User: What surface does this nanobody cover on the nuclease-related domain protein from Collinsella intestinalis?

Target: MSLYNIVRGHQPVSTFLSMVAHGESLDSGNAGEYLCAYAIEHSGLSPATHPYRNLVVPTGPRSKLETTEIDVVMLHPTGIYVIESKNYSGWVFGRADQRNWTVCLNRNTKERVPNPIRQNEGHIAALMRLLDLPRDAFVSLVVFSERCELKRVPDDTDDVLVLHRDRLVGRVRRLIGRRDARFDAAQVESIAHALDVLAEESSVEERRRHAERVKEEMPHQ

Starting nanobody: QVQLQESGGGLVQAGGSLRLSCAASGSLGRILSMGWYRQAPGKQRELVAAIRSLGSTYYANSVKGRFTISRDNAANTVYLQMNSLKPEDTAVYYCNVLILNDEDRIRNYWGQGTQVTVSS

The predicted pose of the binder on its target:
């Protein structure tokens, strides 16, 4: 059973059962990032490591205690692929240079949302600083569920893509095939080591935040 | 400025043991990881073992069960106990310290290297 078939709706029940078996929340936000990571891991893209989910990274030396959360990171010899997962319904409109995009849920309901391309460039900027890597080492992927229609969104560039999740694996495979190796084996190992440390710290921070939420909601356990 | 003082290498017969140490000093910032890489002639440098700031450890598959990494936090010193050594373990071993500096950059610092030679 392939995730490609699940994402396209061919086998939706097994996707939900897989998430439950792995202890993942089924709310619409968490499901999207889980599905992206699952697709990357199980689709023969040959990433250097398992994909990293929910990385919490500092946002700069002047932003004390400020962090950002990166939905999915895939390390590959051709580059670092950074995914921002959005789970909107309705129609999506926006230009690359706008601060906010518009999501039209129906004729009478419109929401303004932060421009996800700009959001993901912020995530990449944090990684660029942390890892001391230039922007050309990174590929930005803004990935939407099939619940929405991308009515007017920016065209893809060589390093910034806006797409539905069912196209993710195919587009990444094409990018991998077109890009020269960016990192040799030693560089890949060094970057993986750094990302592994960041992932460990992110998971400890997530447990700490969860414990704080539990205390606030049920103080007399 | 980070200084790494390595010790503990040498020549040993197969099946023997060695213990490497690496003491870090200077402007250490926040240490994220301490450990060792090794490089045999004609091969690329590979990560052998690391102990991360939160206490978790990593071991290359080729050394699991034979090598043990540990850390003395007060002395900023990391140790690699290498047991059941094989000729394939022959390499220069480099201490590595991964530091998150005050500019939120991750930097690698490397020791000078310590030769480990395992004879048949």
């Amino acid at each position: 059973m392939s995730l490609y078939n699940i994402v396209r709706g061919h086998q939706p029940v097994s996707t939900f059962l897989s998430m439950v078996a792995h202890g993942e929340s089924l709310d619409s936000g968490n499901a999207g990032e889980y599905l992206c990571a699952y697709a990357i891991e199980h689709s023969g893209l040959s990433p250097a490591t398992h994909p990293y989910r929910n990385l919490v990274v500092p946002t700069g030396p002047r932003s004390k205690l400020e962090t950002t959360e990166i939905d999915v990171v895939m390390l590959h010899p051709t580059g670092i692929y950074v995914i921002e997962s959005k789970n909107y319904s309705g129609w999506v409109f926006g230009r690359a240079d706008q601060r906010n995009w518009t999501v039209c849920l129906n004729r009478n309901t419109k929401e303004r949302v932060p421009n996800p391309i700009r959001q993901n460039e912020g995530h990449i900027a944090a990684l660029m600083r942390l890892l001391d890597l230039p922007r050309d080492a990174f590929v930005s992927l803004v990935v939407f569920s099939e619940r929405c229609e991308l009515k007017r969104v920016p065209d893809d560039t060589d390093d910034v893509l806006v797409l539905h999740r069912d196209r993710l694996v195919g587009r990444v495979r094409r990018l991998i095939g077109r890009r020269d190796a960016r990192f040799d084996a030693a560089q890949v190992e060094s970057i993986a080591h750094a990302l592994d440390v960041l992932a460990e710290e992110s998971s400890v921070e997530e447990r700490r935040r969860h414990a704080e939420r539990v205390k606030e909601e049920m103080p007399h356990q | 400025q980070v200084q790494l003082q390595e010790s503990g290498g040498g020549l040993v017969q197969a099946g023997g043991s060695l213990r490497l140490s690496c003491a870090a000093s200077g402007s250490l910032g926040r240490i994220l990881s301490m450990g060792w890489y090794r490089q045999a002639p004609g091969k690329q440098r590979e990560l052998v073992a690391a102990i991360r700031s939160l206490g978790s450890t990593y071991y290359a598959n080729s050394v699991k069960g034979r090598f043990t990494i540990s850390r003395d936090n007060a002395a900023n010193t990391v140790y690699l106990q290498m047991n059941s050594l094989k000729p394939e373990d022959t390499a220069v071993y480099y201490c590595n310290v991964l530091i998150l500096n005050d500019e939120d950059r991750i930097r690698n610092y490397w020791g000078q290297g310590t030769q480990v030679t395992v004879s048949s």

Reply: It covers a helical face of the target around H193, V197 and E201, plus the helix bearing R129 and a loop near G60. Numbering is sequential along each chain, without an antibody scheme. All structures and binding outcomes here are predictions, with no measured affinities behind them.

User: With the best design so far as the baseline, what does the nanobody variant R30P/L98M do?

Reply: In CDR1, R30 forms a salt bridge with target E201; in CDR3, L98 rests against target A194. The variant scores below the baseline. M98 touches target H193 and A194, but P30 makes no lasting contact and binder I106 loses target A194. The missing bridge or proline's rigidity may contribute.

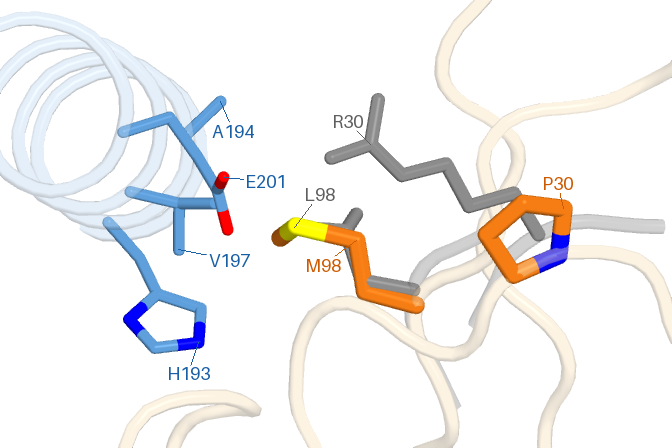
R30P/L98M near target H193, A194, V197 and E201, with old side chains gray, new ones orange and target residues blue. The close-ups each come from a single predicted structure, whose polar contacts are dashed; the text counts only contacts that most of the models share.

User: And L32E/L54Y?

Reply: L32 lies against target V197, and CDR2's L54 against target E200, E201 and V204. The predicted loss is large, with no reliable pose. Glutamate may suit this greasy, acid-bordered patch poorly, or tyrosine may crowd it.

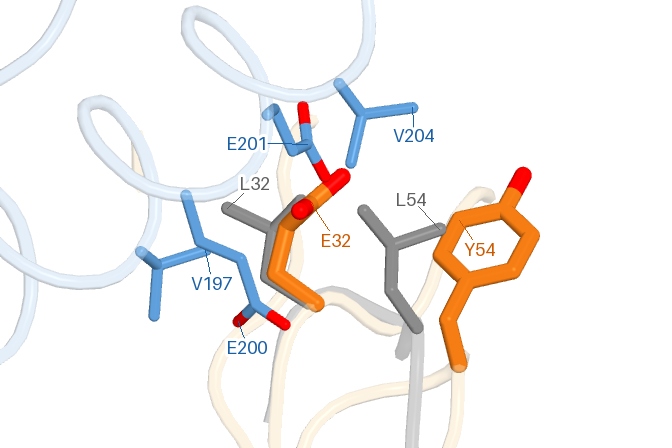
L32E/L54Y laid onto the earlier pose, near target V197, E200, E201 and V204.

User: What about S33F/L54T/R105N?

Reply: S33 hydrogen-bonds to target H193, L54 meets the target helix, and R105 touches target R129 while pairing with D132. This variant is far less likely to bind, by the model, and its placement is uncertain. Three contact sites change together, so no single mutation can be blamed.

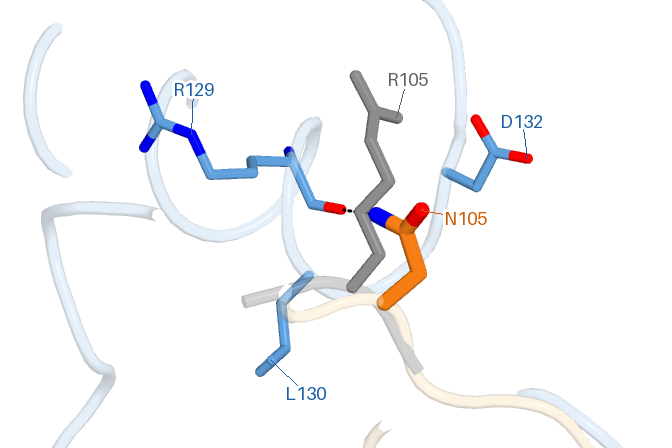
R105N near target R129, L130 and D132.

User: How does D104Q fare?

Reply: D104 sits against target P58 and G60. The calculation favors the mutation, which joins the baseline. Q104 keeps both contacts and adds a hydrogen bond to the G60 backbone. That bond, or removing a negative charge near target E66, may explain the gain.

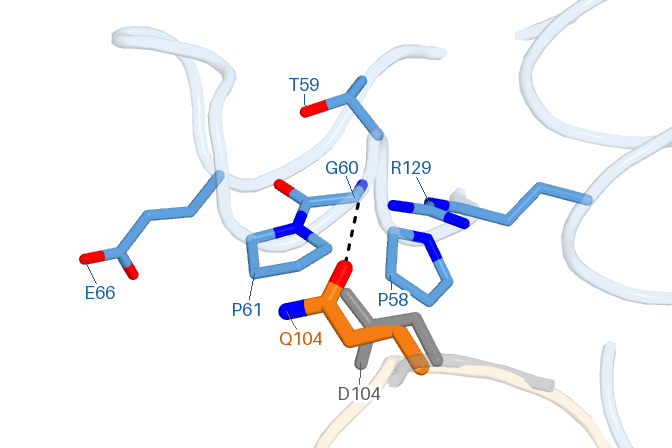
D104Q beside target P58, G60, P61 and E66.

User: I99V/D102S?

Reply: Neither CDR3 residue touches the target consistently. The variant scores level with the baseline and is not kept. The replacements stay out of contact too, which probably explains the tie.

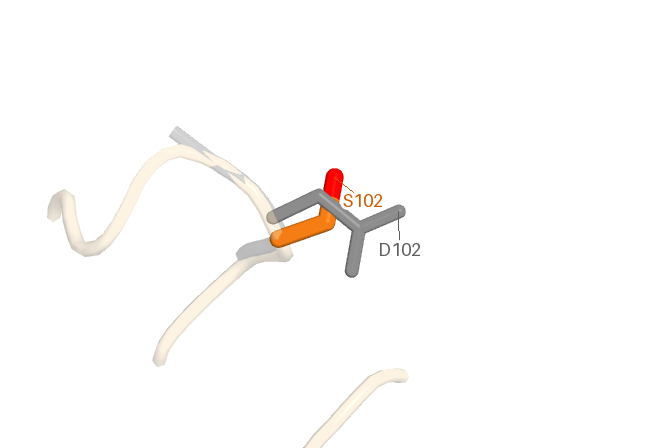
D102S, with no target residue close enough to draw.

User: What happens with G29S/Q104A?

Reply: G29 has no stable contact, while Q104 holds target P58 and G60. This is a predicted gain, and both mutations carry forward. A104 keeps only P58, so glutamine's hydrogen bond appears dispensable. Target R62 now grazes binder S29, meets R30 and L100, and forms a backbone hydrogen bond with D102. The pair may let the target loop settle closer.

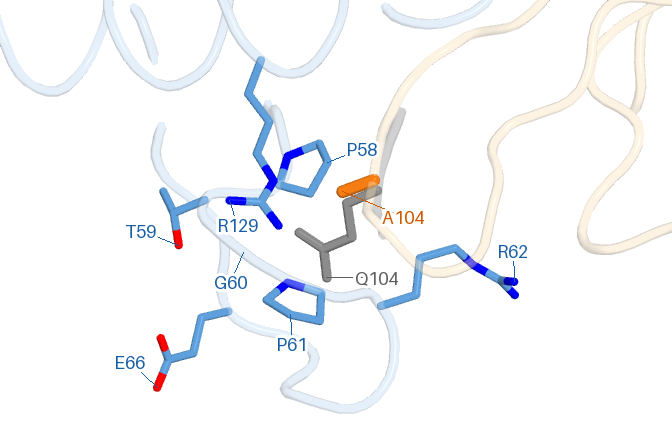
Q104A near target P58, G60, R62 and E66.

User: And L100I/E103S?

Reply: L100 leans on target R62, and E103 grips target R129 through a salt bridge and a backbone hydrogen bond. The calculation disfavors the variant. I100 meets target L130 instead, and S103 hardly reaches R129. Binder R30 also loses R62, and framework L47 loses its hydrogen bond to target E189. These combined losses may be responsible.

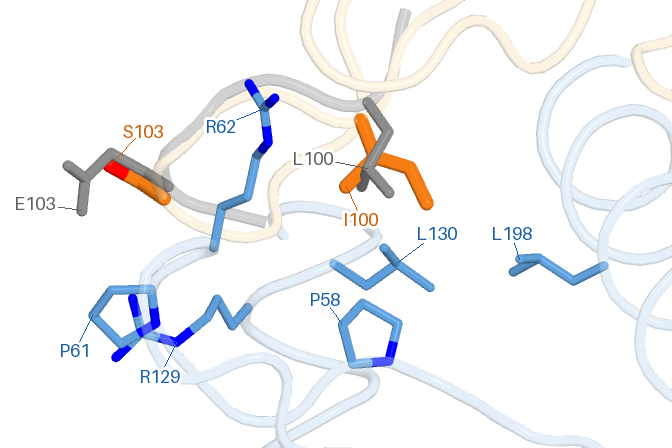
L100I/E103S near target R62, R129 and L130.

User: What does R52I do?

Reply: R52, in CDR2, lies across target V197. The mutation scores far below the baseline, leaving no dependable pose. Target D196, E200 and E201 surround that valine, so a long, positive side chain probably suits the site better than a purely hydrophobic one.

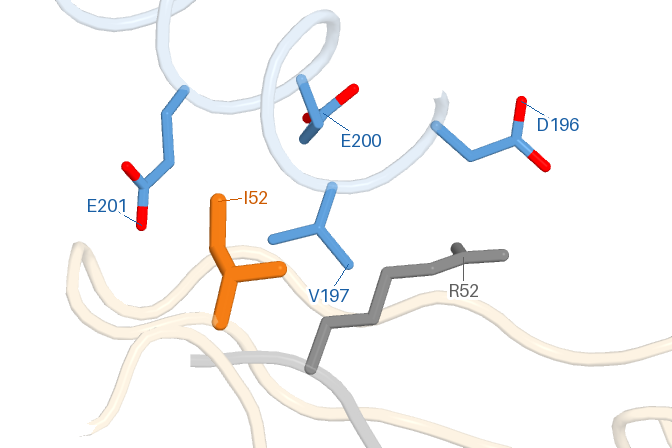
R52I near target D196, V197, E200 and E201.

User: And R52E/D102R?

Reply: R52 covers target V197, and D102 holds target R62 by a backbone hydrogen bond and a salt bridge. The variant is strongly disfavored by the calculation, which finds no convincing pose. Both reversals plausibly bring like charges together.

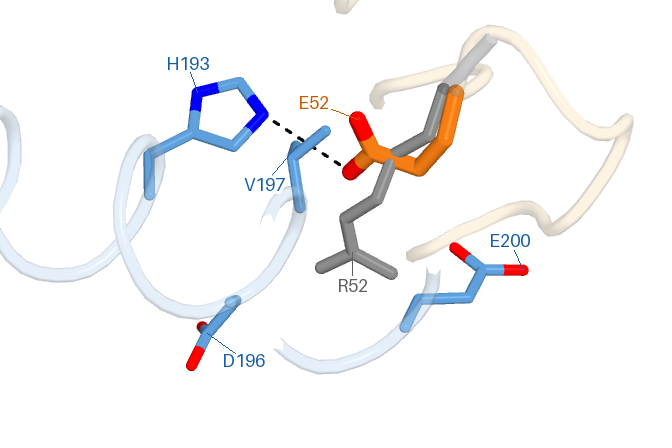
R52E near target H193, D196, V197 and E200.

User: How about S33D/L100I/I106F?

Reply: S33 bonds to target H193, and L100 touches target R62. I106 nestles against target L130 and A194, sharing a backbone hydrogen bond with L130. The predicted loss is large, and the pose is unresolved. Phenylalanine may be too bulky, or aspartate unwelcome by the acidic helix.

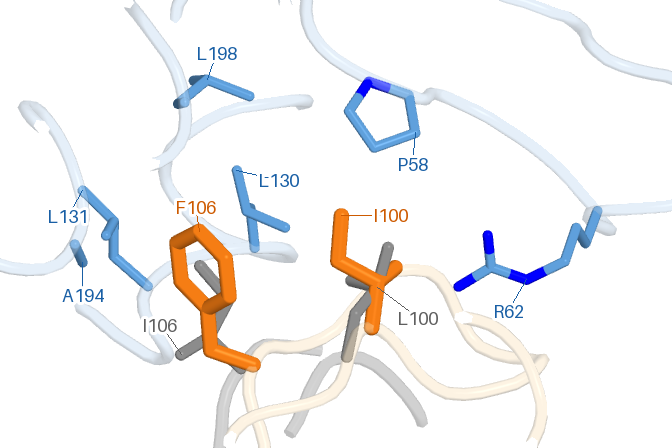
L100I/I106F near target R62, L130, A194 and L198.

User: I99V on its own?

Reply: I99 has no persistent target contact. The variant scores about even, so the baseline stands. V99 makes none either. Binder R30 loses target R62, suggesting that contact matters little.

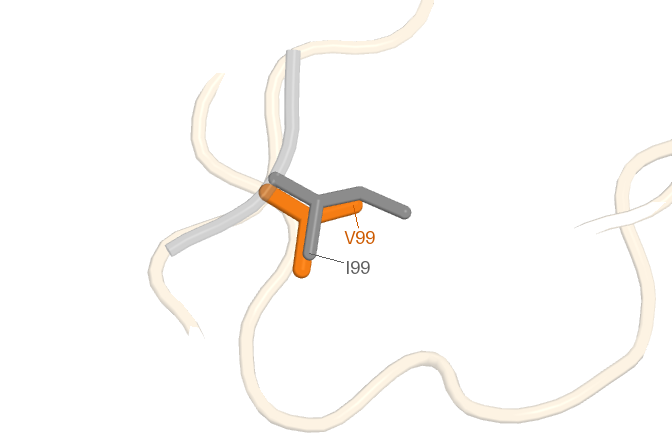
I99V, with no target residue within drawing distance.

User: What about R30L/S33L?

Reply: R30 touches target R62 and pairs with E201; S33 bonds to target H193. By the model, binding becomes much less likely, with no trustworthy pose. Leucine side chains can form neither polar link, which may be the cause.

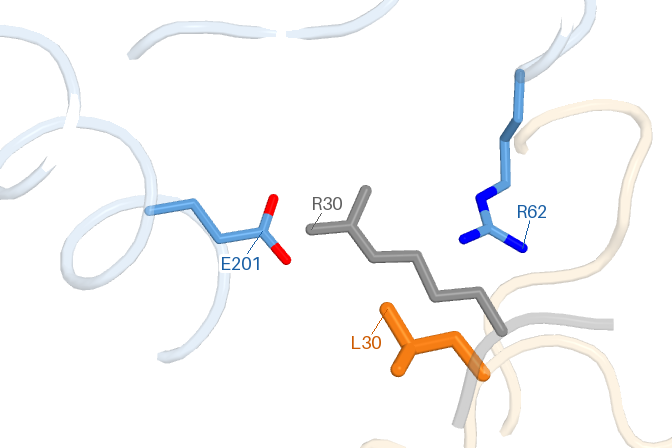
R30L near target R62 and E201.

User: And S29D/R52F/S53G?

Reply: S29 brushes target R62, R52 covers target V197, and S53 hydrogen-bonds to target E201. The variant scores far below the baseline. F52 still touches V197, but D29 and G53 hold nothing steadily. Binder L98 loses target A194, L100 loses target R62, and D102's salt bridge breaks. Covering V197 seems insufficient, though the mutations cannot be separated.

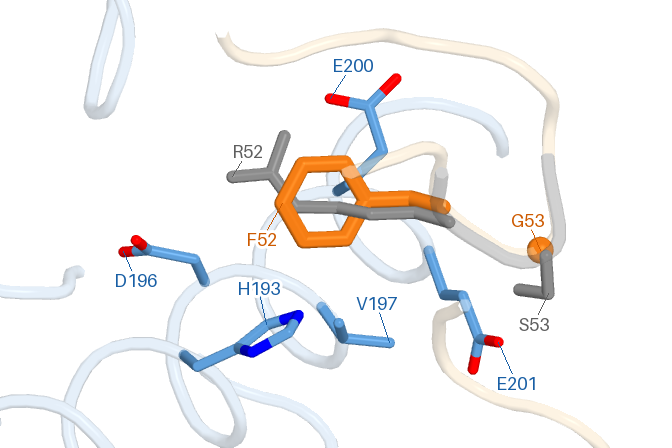
R52F/S53G near target D196, V197, E200 and E201.

User: How does R52K/E103K compare?

Reply: R52 rests on target V197, and E103 pairs with target R129. The calculation shows no clear preference, so the baseline stays. K52 touches target H193 and V197 and bridges to E200, while K103 only skims R129. Lysine seems to preserve the useful charge at 52, although a gain there could mask a loss at 103.

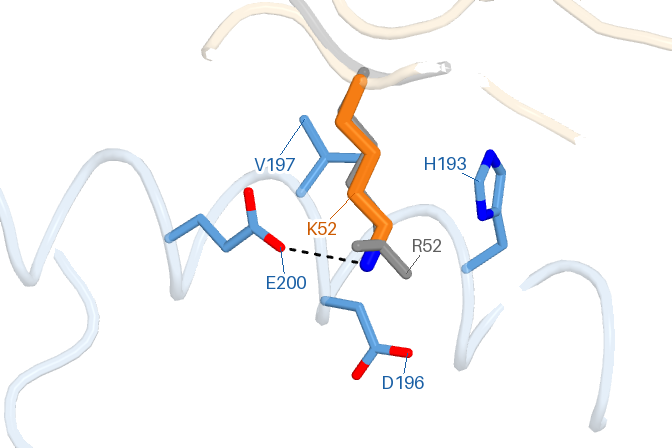
R52K near target H193, D196, V197 and E200.

User: What about S53R/A104S/R105D?

Reply: S53 bonds to target E201, A104 touches target P58, and R105 lies against target R129. The variant scores above the baseline and replaces it. The pose shifts: R53 forms a salt bridge with E201, S104 meets target E66 and bonds backbone to backbone with G60, and D105 touches target P61 and pairs with R129. Binder L32, Y37 and R52 gain contacts with target E201, S190 and H193, respectively, while R30 loses target R62 and L47 loses target E189. Better charge matching is a plausible reason, but no mutation is isolated.

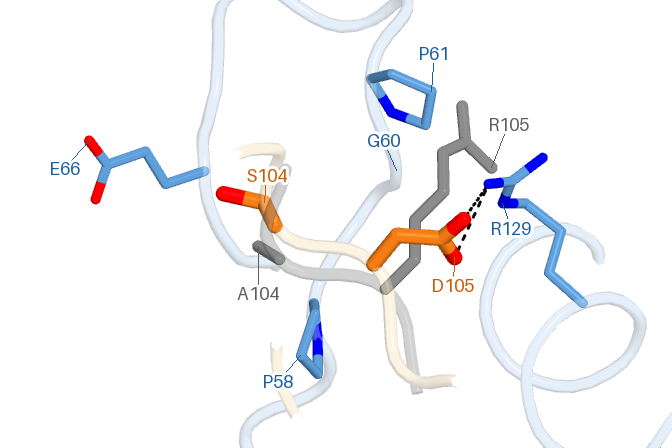
A104S/R105D near target G60, P61, E66 and R129, with the old binder laid onto the new pose.

User: Which design is best overall?

Reply: The one carrying G29S/S53R/D104S/R105D, which scores far above the start and has a confidently modelled interface.

Final nanobody: QVQLQESGGGLVQAGGSLRLSCAASGSLSRILSMGWYRQAPGKQRELVAAIRRLGSTYYANSVKGRFTISRDNAANTVYLQMNSLKPEDTAVYYCNVLILNDESDIRNYWGQGTQVTVSS

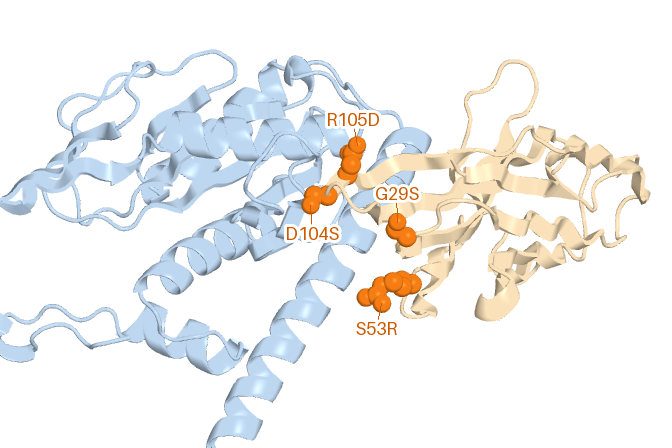
The final complex, with the target pale blue, the binder pale orange and side chains that differ from the start as orange spheres.

User: What does this target want from a binder?

Reply: The predictions favor positive CDR2 side chains against the target's acidic helix: arginine, or perhaps lysine, at 52 by D196 and E200, and arginine at 53 by E201. The best design also keeps small, polar S33 at target H193, and aliphatic L32, L54, L98 and I106 against target V197, V204 and L130. Framework Y37 and Q44 add hydrogen bonds to target S190 and D184.

In CDR3, the calculation favors a neutral residue at 104 beside the target's G60 loop and, within the best combination, aspartate at 105 facing target R129. Binder position 99 tolerates valine. The clearest thing to avoid is losing the positive charge at 52. Variants that replace R30, L32, S33, L54, L100 or I106 also score lower, though always with other mutations present.